The binder covered a largely hydrophobic surface on its target, an excisionase family DNA binding protein from Promicromonosporaceae. Two helical stretches and a short loop formed this surface, with positively charged side chains along its edges.

Target sequence: MVTTVEASKADANDLVVLDHALEQLPADSPVRALLANLHGSLASGKSATLVEQDAQLSPNQAADLIGVSRPFLLSFMKSGALSFTMVGTHKRIALPDLLEFNERRLAAGKLVAEAAASAASRERATVEAGAPISDEALSELDDL

Starting design, a 91-residue minibinder: HPERYPLENASDEDLEAFHEALEEFLEESDLSPEEREIFQGGGYFLLGLNTPEEIENRDAYLEAFLEMMRAAGAPPEQVEKLERAFQALYQ

Structure prediction before any mutation:
């Protein structure tokens, strides 16, 4: 089951009622934690989507959920990078498989972005100095 | 109804060429399991760039990924193959 609440359709009374409901739940309730996250997202003007852990997603739903185009998602399925099953003629992606795929993609992307930022900083420093790497920098690399 | 996904109109052939170039590198290189995961995920990240910041930094992300491939011992022709496949996708 996939259910979306658009932030523009959550009125102030909904948030007040939800806040009141949170106050009645035990502090260690996993239901309270889930509802607190929903309240926080809607209060900050963000839409929220509730997806059951055993949800079976269509390719369109999966692409929308992780913010990629449908052709990209289908290419990952074709390559075997994203697992899917067939229900009749329809492709279905298990939510855990989609989330694991996307987590790997974003974690590696952070490393790529950090490497890109570091390269830009080193190049700018080299141009400004107009000189090769200092002896101190080379001594930090002496065991390479 | 803005079309925000840069590769929404990418052909299946261009997408397949990128996947093939990435798999060739992963198969032919002596990568640890951790390195393989980083390069697989990094390739998937390059295919999924869609935020304004990601689109603006596209070339820098590609160059960083190519340099990571070189540092892992990729032959120049594998690096060039992936670069060409990526650029064909984003043209």
């Amino acid at each position: 089951m996939v259910t979306t609440v658009e932030a523009s359709k959550a009125d102030a009374n909904d948030l007040v009622v939800l806040d009141h409901a949170l106050e009645q739940l035990p502090a260690d309730s996993p239901v309270r934690a889930l509802l607190a996250n929903l309240h926080g997202s809607l209060a900050s003007g963000k839409s929220a989507t509730l997806v059951e852990q055993d949800a079976q997603l269509s390719p369109n739903q999966a692409a929308d959920l992780i913010g990629v185009s449908r052709p990209f998602l289908l290419s990952f399925m074709k390559s075997g990078a994203l697992s899917f099953t067939m229900v009749g003629t329809h492709k279905r992606i298990a939510l855990p498989d989609l989330l694991e795929f996307n987590e790997r993609r974003l974690a590696a992307g952070k490393l790529v972005a950090e490497a890109a930022a570091s390269a830009a900083s080193r190049e700018r420093a080299t141009v400004e100095a107009g000189a090769p790497i200092s002896d101190e920098a080379l001594s930090e690399l002496d065991d390479l | 109804h803005p079309e925000r996904y840069p590769l929404e109109n990418a052909s299946d052939e261009d997408l397949e060429a990128f996947h093939e170039a990435l798999e060739e590198f992963l198969e032919e290189s002596d990568l640890s399991p951790e390195e393989r995961e980083i390069f697989q995920g990094g390739g998937y990240f390059l295919l999924g760039l869609n935020t304004p910041e990601e689109i603006e930094n596209r070339d820098a992300y590609l160059e960083a990924f190519l340099e990571m491939m070189r540092a892992a011992g990729a032959p120049p022709e594998q690096v060039e193959k992936l670069e060409r496949a990526f650029q064909a996708l984003y043209q």

Each effect reported here rests on a predicted interface, so structures and outcomes alike were computed, not measured.

At the start, the binder's first helix lay against target Pro71 through Ser79. Its second helix met target Phe72, Phe76 and the stretch from Phe101 to Val112, and its third covered target Val112 through Ala116. All substitutions were in the binder, and each mutant was built on and compared with the baseline, the best design up to that point.

## Mutant 1

Tyr44→Leu with Phe45→Leu left the binder's predicted hold on the target far looser. In the second helix, Tyr44 had rested against target Phe76, Ala81, Phe101 and Arg105, and Phe45 against target Gly109 and Val112. The mutant could not be placed reliably, so its contacts were unknown. Leucine kept the hydrophobic character but lacked a flat ring, suggesting that shape mattered at one or both positions.

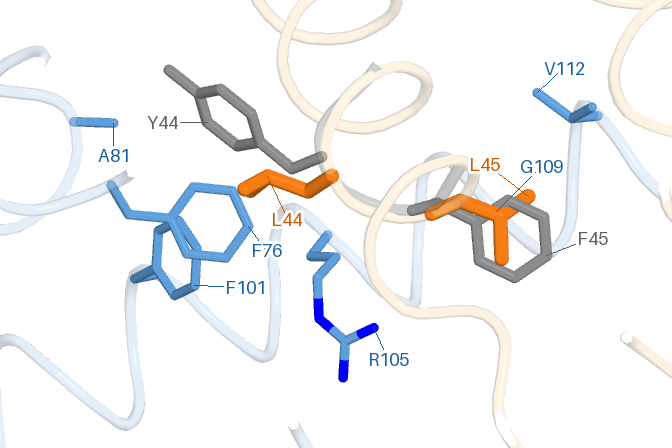
Tyr44→Leu and Phe45→Leu laid onto the earlier pose near target Phe76, Phe101, Arg105 and Val112, with old side chains gray, new ones orange and target residues blue. These views use one predicted model apiece and draw its polar contacts as dashes; a bond that most other predictions lack is treated as absent in the text.

## Mutant 2

Adding Phe45→Asn, Gly48→Gln and Ala60→Phe was predicted to make binding much weaker, and no dependable complex emerged. Asparagine put a polar amide where a ring had covered target Gly109 and Val112. Glutamine added bulk where the Gly48 backbone had hydrogen-bonded to target Arg105. Either could have been costly, as could enlarging Ala60, which had only grazed target Ala116.

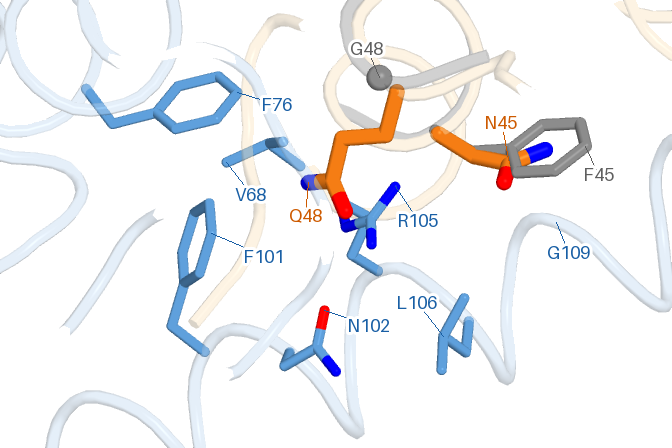
Phe45→Asn and Gly48→Gln laid onto the earlier pose, near target Val68, Arg105 and Gly109.

## Mutant 3

Glu16→Asp, Glu35→Lys and Gln40→Glu together seemed to help binding in the model. Asp16, in the first helix, preserved the salt bridge to target Lys78. In the second helix, Glu40 turned a glancing contact with target Arg104 into a salt bridge, and Lys35 leaned on target Leu144, where Glu35 had lacked a steady partner. Binder Ile38 and Met68 also picked up target Leu144 and Leu141, respectively. Charge pairing and packing against the target's C-terminal end may both have contributed. This mutant became the baseline.

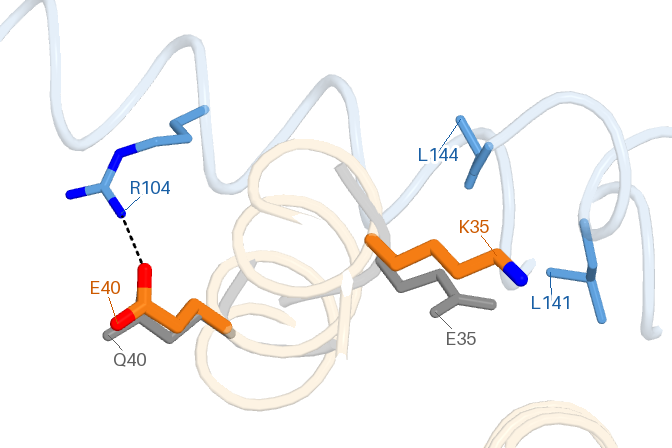
Glu35→Lys and Gln40→Glu with target Arg104, Leu141 and Leu144.

## Mutant 4

One would have expected the Leu7→Ile, Glu40→Met mutant to bind about as tightly as the baseline. In the binder's opening loop, isoleucine met target Phe72 as leucine had. Uncharged Met40 lost the salt bridge to target Arg104, but binder Glu37 formed one instead, which may have compensated. Neither substitution was kept.

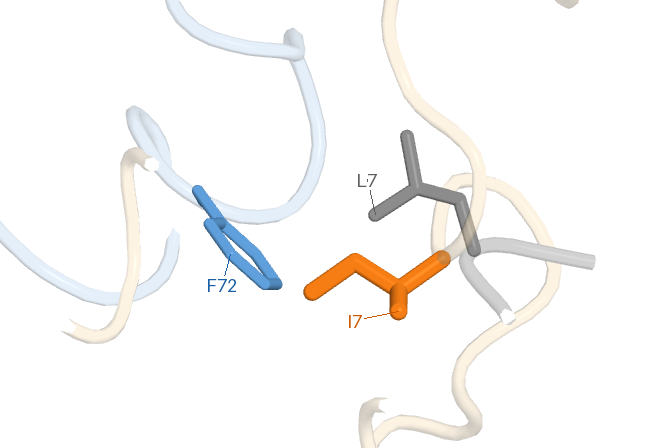
Leu7→Ile beside target Phe72.

## Mutant 5

Leu15→Asn, Tyr44→Arg and Met68→Arg greatly loosened the modelled hold. All three replaced side chains that had supplied hydrophobic packing: Leu15 against target Phe72 and Ser75, Tyr44 against the patch around target Phe76 and Phe101, and Met68 against target Val112 and Leu141. No trustworthy arrangement was found. Burying polar groups is expensive, and Arg44 might also have been repelled by target Arg104 and Arg105.

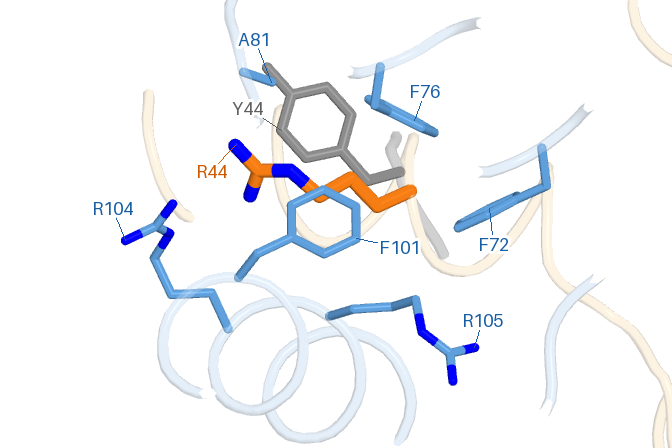
Tyr44→Arg among target Phe76, Phe101, Arg104 and Arg105.

## Mutant 6

Introducing Lys35→Met and Asn50→Val was expected to weaken binding. Met35 did not maintain lysine's contact with target Leu144. In the loop after the second helix, Asn50 had hydrogen-bonded to the backbone of target Gly67, which valine, having no polar side-chain atoms, merely brushed. Binder Glu37 also lost its contact with target Arg104. The mutant was set aside.

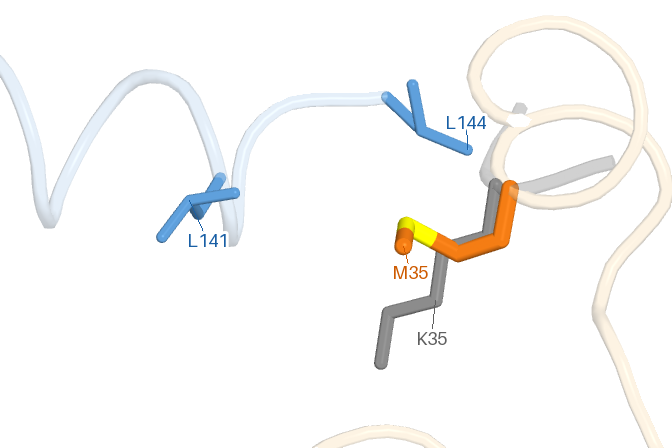
Lys35→Met near target Leu141 and Leu144.

## Mutant 7

Asp14→Gln with Tyr44→Ala appeared to improve predicted binding. Position 14, in the first helix, had no steady partner before or after. Ala44 gave up target Ala81 but still met target Phe76, Phe101 and Arg105, and now reached Phe72. A methyl group may have let the helix settle more comfortably on this patch, although removing the charge at 14 could also have helped. Both substitutions entered the baseline.

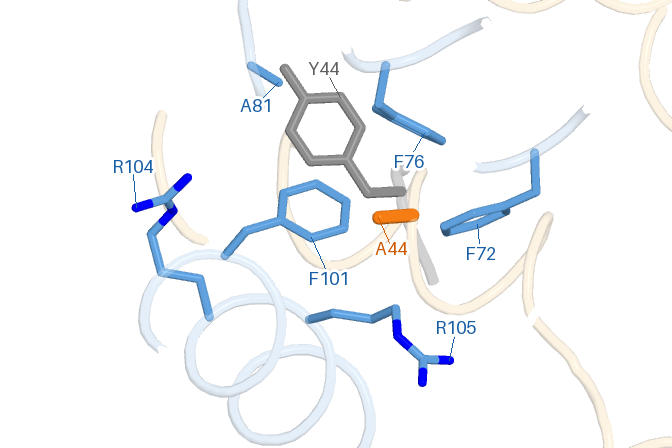
Tyr44→Ala among target Phe72, Phe76, Phe101 and Arg105.

## Mutant 8

The mutant carrying Leu7→Val, Lys35→Gln and Phe45→Val was expected to bind far more weakly. Val45 touched target Ala108 and Gly109 but no longer reached Val112, and Val7 lost leucine's faint contacts with target Ser69 and Pro71. Gln35 traded packing on target Leu144 for a hydrogen bond to the Leu141 backbone. Despite gains elsewhere, the hydrogen bonds from binder Gly48 and Asn50 vanished, suggesting that the second helix and its following loop sat less well.

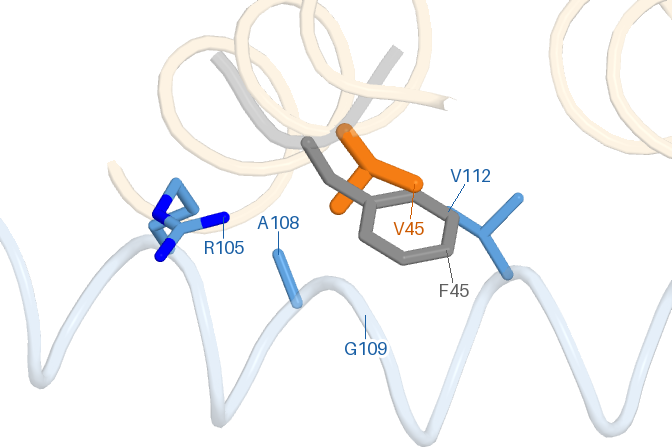
Phe45→Val near target Ala108, Gly109 and Val112.

## Mutant 9

Asp16→Glu and Pro75→Ser left the predicted hold about as it was. Both acids at 16 formed a salt bridge with target Lys78, so the extra methylene seemed unimportant. Binder position 75, in a loop, had no lasting target contact as either residue. The baseline stood.

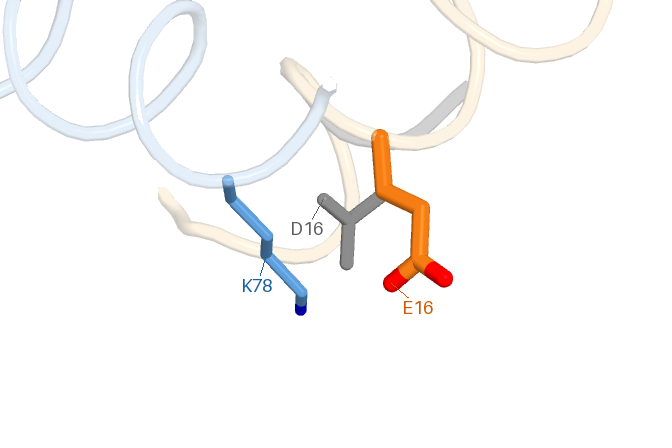
Asp16→Glu beside target Lys78.

## Mutant 10

Adding Lys35→Val, Ala44→Pro and Ala60→Leu made computed binding weaker. Val35 lost target Leu144, while Leu60, like alanine, only skimmed target Ala116. Pro44 retained target Phe76, Phe101 and Arg105 but dropped Phe72. Proline lacks the backbone amide hydrogen used in helical hydrogen bonding, so it may have strained the second helix despite its modest size.

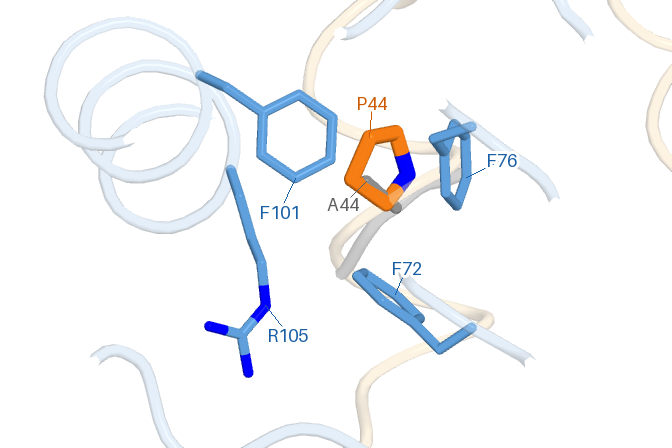
Ala44→Pro with target Phe72, Phe76, Phe101 and Arg105.

## Mutant 11

Phe45→Leu with Asn50→Asp seemed to hurt predicted binding severely, leaving no reliable placement. The pair removed the ring over target Gly109 and Val112 and the amide that had bonded to the target Gly67 backbone. Aspartate resembles asparagine in shape, but its charged side chain cannot donate a hydrogen bond. Leu45 had now appeared in two large losses, though never alone.

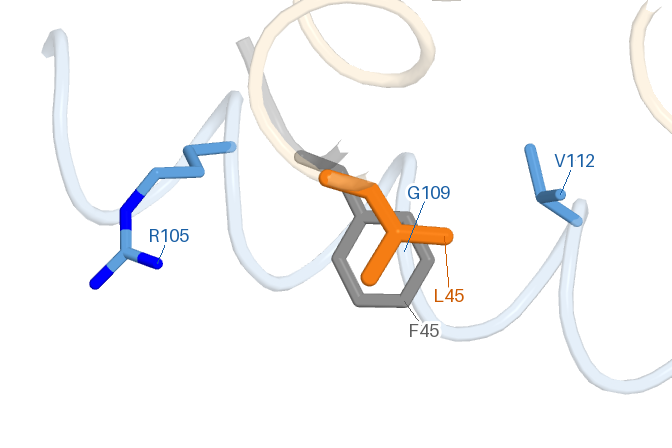
Phe45→Leu near target Arg105, Gly109 and Val112.

## Mutant 12

One would have expected Tyr5→Thr, Gly48→Tyr and Asn50→Ile to give a more weakly binding mutant. In the opening loop, Thr5 lost tyrosine's packing against target Val68 and Ser69. Tyr48 covered those residues and target Phe72, and hydrogen-bonded to the Ser69 backbone, but the bond to target Arg105 was gone. Ile50 gave up the bond to target Gly67, and binder Leu15 lost target Pro71. The new ring's contacts apparently did not repay these losses.

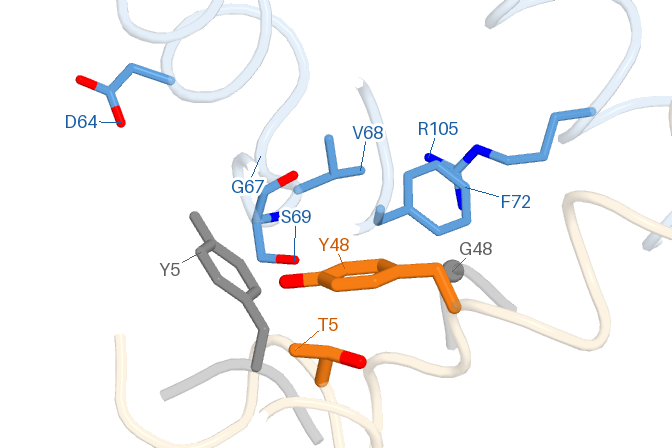
Gly48→Tyr and Tyr5→Thr near target Val68, Ser69, Phe72 and Arg105.

## Mutant 13

Leu15→Trp, His19→Met and Asn50→Glu left the modelled hold essentially unchanged. Trp15 kept target Pro71 and exchanged Ser75 for Phe72. Met19 still lay against target Ser75 and Phe76 but lost histidine's hydrogen bond to Ser75 and its contact with Ser79. The hydrogen bonds from binder positions 48 and 50 also disappeared. New contacts from binder Glu23 and Glu40, plus a Glu37 salt bridge to target Arg104, may have balanced the account. The baseline was retained.

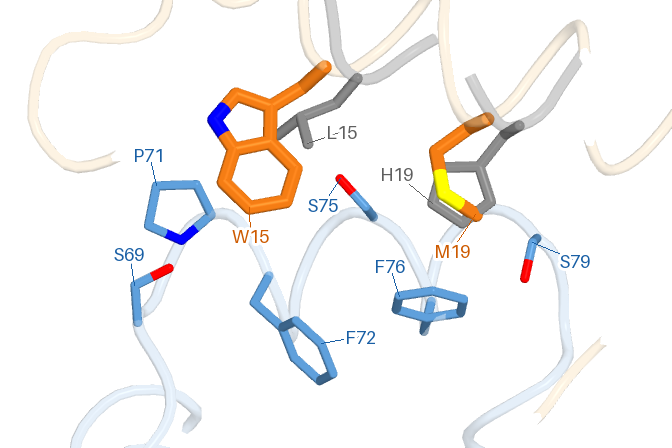
His19→Met and Leu15→Trp with target Pro71, Phe72, Ser75 and Phe76.

## Mutant 14

Adding Leu7→Phe, Glu8→Ser and Ala44→Glu was predicted to weaken binding. Positions 7 and 8 had both lightly touched target Ser69 and Pro71; Phe7 now met target Phe72, while Ser8 had no steady partner. Glu44 gained a salt bridge with target Arg104 but lost Phe72. Holding a carboxylate beside target Phe76 and Phe101 may have cost more than the charge pair returned.

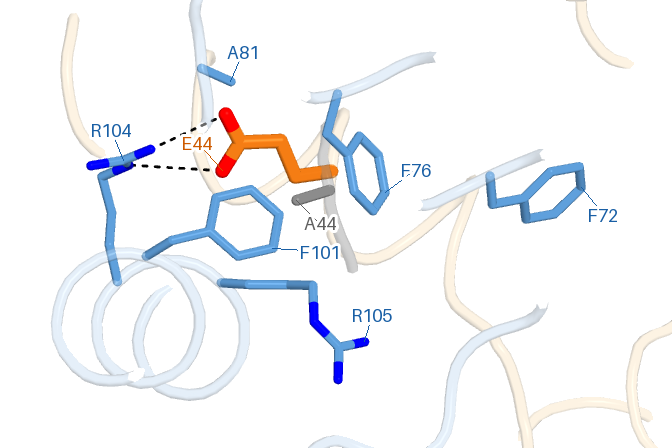
Ala44→Glu among target Phe76, Phe101, Arg104 and Arg105.

## Mutant 15

Leu15→Phe with Asp16→Gln seemed to strengthen predicted binding. Phe15 kept leucine's contacts with target Pro71 and Ser75 and added Phe72, a plausible fit because aromatic rings pack well against proline and one another. Gln16 rested on target Lys78 without a salt bridge, so that charge pair appeared dispensable. Binder Asn50 gained a hydrogen bond to the target Ile66 backbone, while His19 lost target Ser79. This mutant became the baseline.

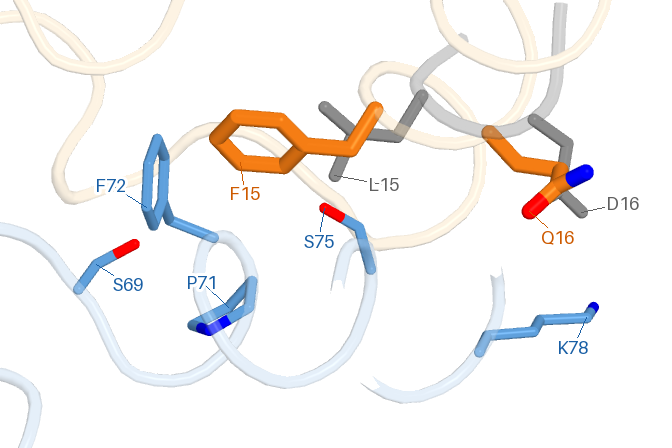
Leu15→Phe and Asp16→Gln with target Pro71, Phe72, Ser75 and Lys78.

## Mutant 16

The Phe45→Tyr, Leu47→Arg and Ala60→Val mutant was expected to bind much more weakly, and its position on the target was uncertain. Tyrosine added a hydroxyl to the ring that had covered target Gly109 and Val112. Arginine brought charge where Leu47 had nestled against target Phe72 and Phe76. Either polar group might have been hard to bury, and the part played by Val60, near target Ala116, was unresolved.

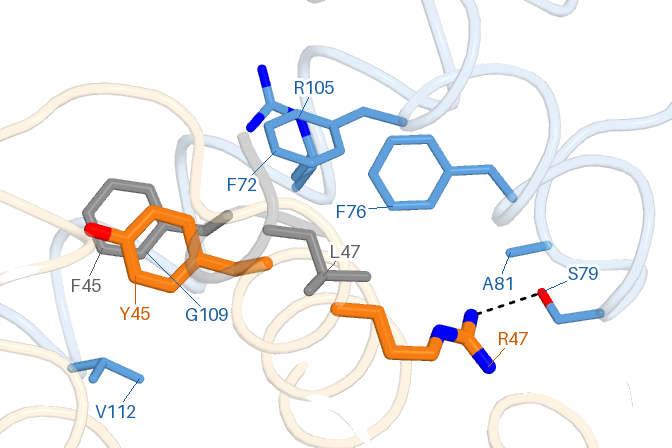
Phe45→Tyr and Leu47→Arg near target Phe72, Phe76, Gly109 and Val112.

## Mutant 17

Tyr5→Phe and His19→Glu loosened the predicted hold. Phe5 kept target Val68 and Ser69 and added Gly67. Glu19 preserved the hydrogen bond to target Ser75 but lost Phe76, suggesting that a carboxylate covered this ring less well than histidine had. Binder Gln16 also lost target Lys78 and Asn50 its bond to target Ile66, although Glu37 gained a salt bridge to target Arg104.

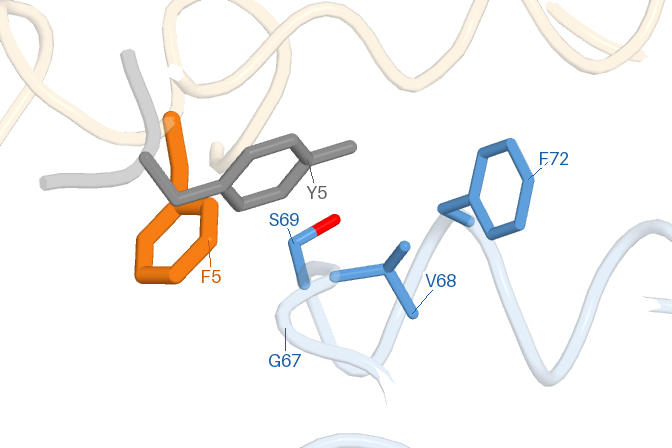
Tyr5→Phe beside target Gly67, Val68 and Ser69.

## Mutant 18

Introducing Ala10→Leu and Phe15→Leu was expected to make binding weaker. Leu10, in the opening loop, lost alanine's slight contact with target Pro71. Leu15 kept target Pro71 and Ser75 but lost Phe72, and the contacts of binder Gln16 with target Lys78 and Asn50 with target Ile66 disappeared. This partial reversal of mutant 15 supported a role for the ring, though Leu10 prevented a clean test.

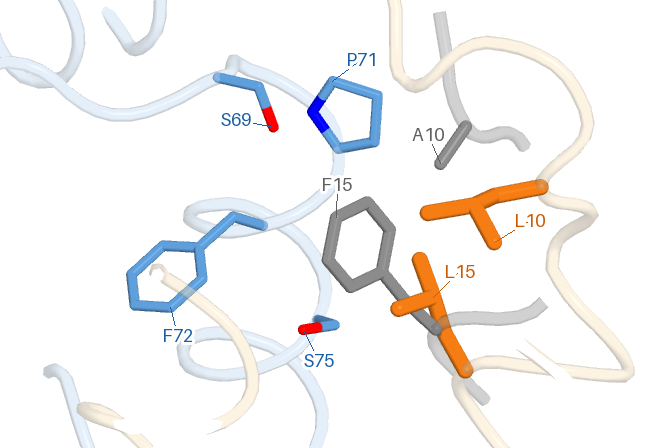
Phe15→Leu and Ala10→Leu near target Pro71, Phe72 and Ser75.

## Mutant 19

Ala44→Phe with Ala64→Pro appeared to damage predicted binding badly, and no credible complex was obtained. Phe44 returned bulk to the patch of target Phe76, Phe101 and Arg105, although tyrosine had once fitted there. Pro64 probably disturbed the third helix where alanine had lain against target Ala115 and Ala116. The loss therefore could not be assigned to the ring.

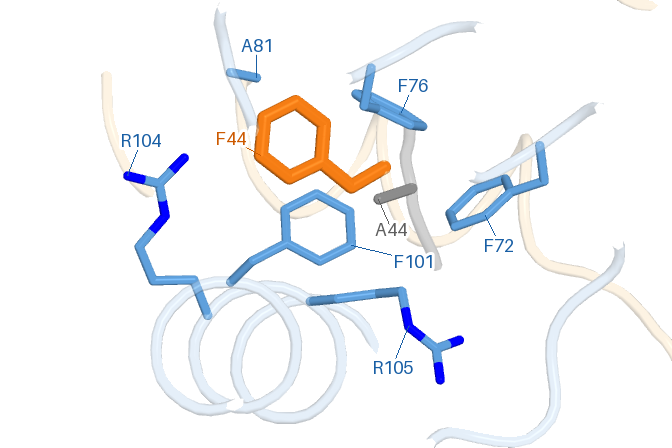
Ala44→Phe among target Phe76, Phe101 and Arg105.

## What the target asked of a binder

Mutant 15 was the best design overall, with a confidently modelled interface and far better predicted binding than the start. It carried Asp14→Gln, Leu15→Phe, Glu16→Gln (by way of Asp), Glu35→Lys, Gln40→Glu and Tyr44→Ala.

Final sequence: HPERYPLENASDEQFQAFHEALEEFLEESDLSPEKREIFEGGGAFLLGLNTPEEIENRDAYLEAFLEMMRAAGAPPEQVEKLERAFQALYQ

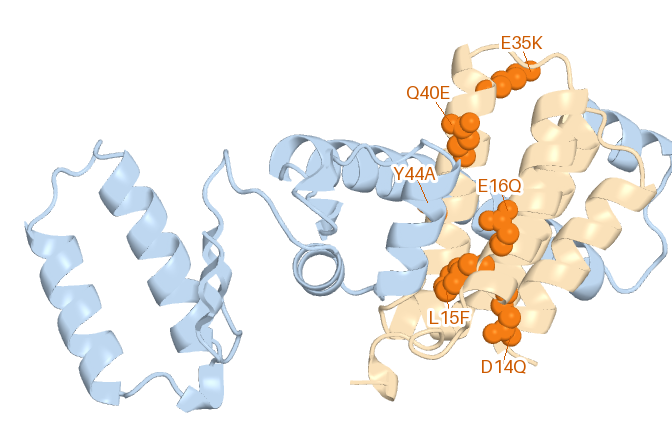
The final complex, with the target pale blue, the binder pale orange and side chains that differ from the start as orange spheres.

Because substitutions always came in groups, each positional preference was an inference. In the binder's second helix, the predictions favored a small alanine at 44 against target Phe76, Phe101 and Arg105, hydrophobic leucine at 47 against target Phe72 and Phe76, and glycine at 48 beside target Arg105. Phenylalanine at 45, over target Gly109 and Val112, looked especially important, since every mutant that replaced it fared far worse.

In the first helix, they favored an aromatic ring at 15 against target Pro71 and Phe72, and a residue at 19 able to cover target Phe76, such as histidine. Position 16 did not appear to need a charge. In the loops, Tyr5 covered target Val68 and Ser69, and the Asn50 amide suited the backbone of target Ile66 and Gly67. Third-helix Tyr61, Ala64 and Met68 completed the hydrophobic cover of target Val112 through Ala116. Lys35 and Glu40 arrived with a gain, but their contacts were not prominent in the final model.

The predictions disfavored mutants with proline in the contacting helices or charge at binder positions 19, 44, 47 and 68. They favored close, nonpolar packing at the center of this surface, with acidic side chains kept to the edge near target Arg104.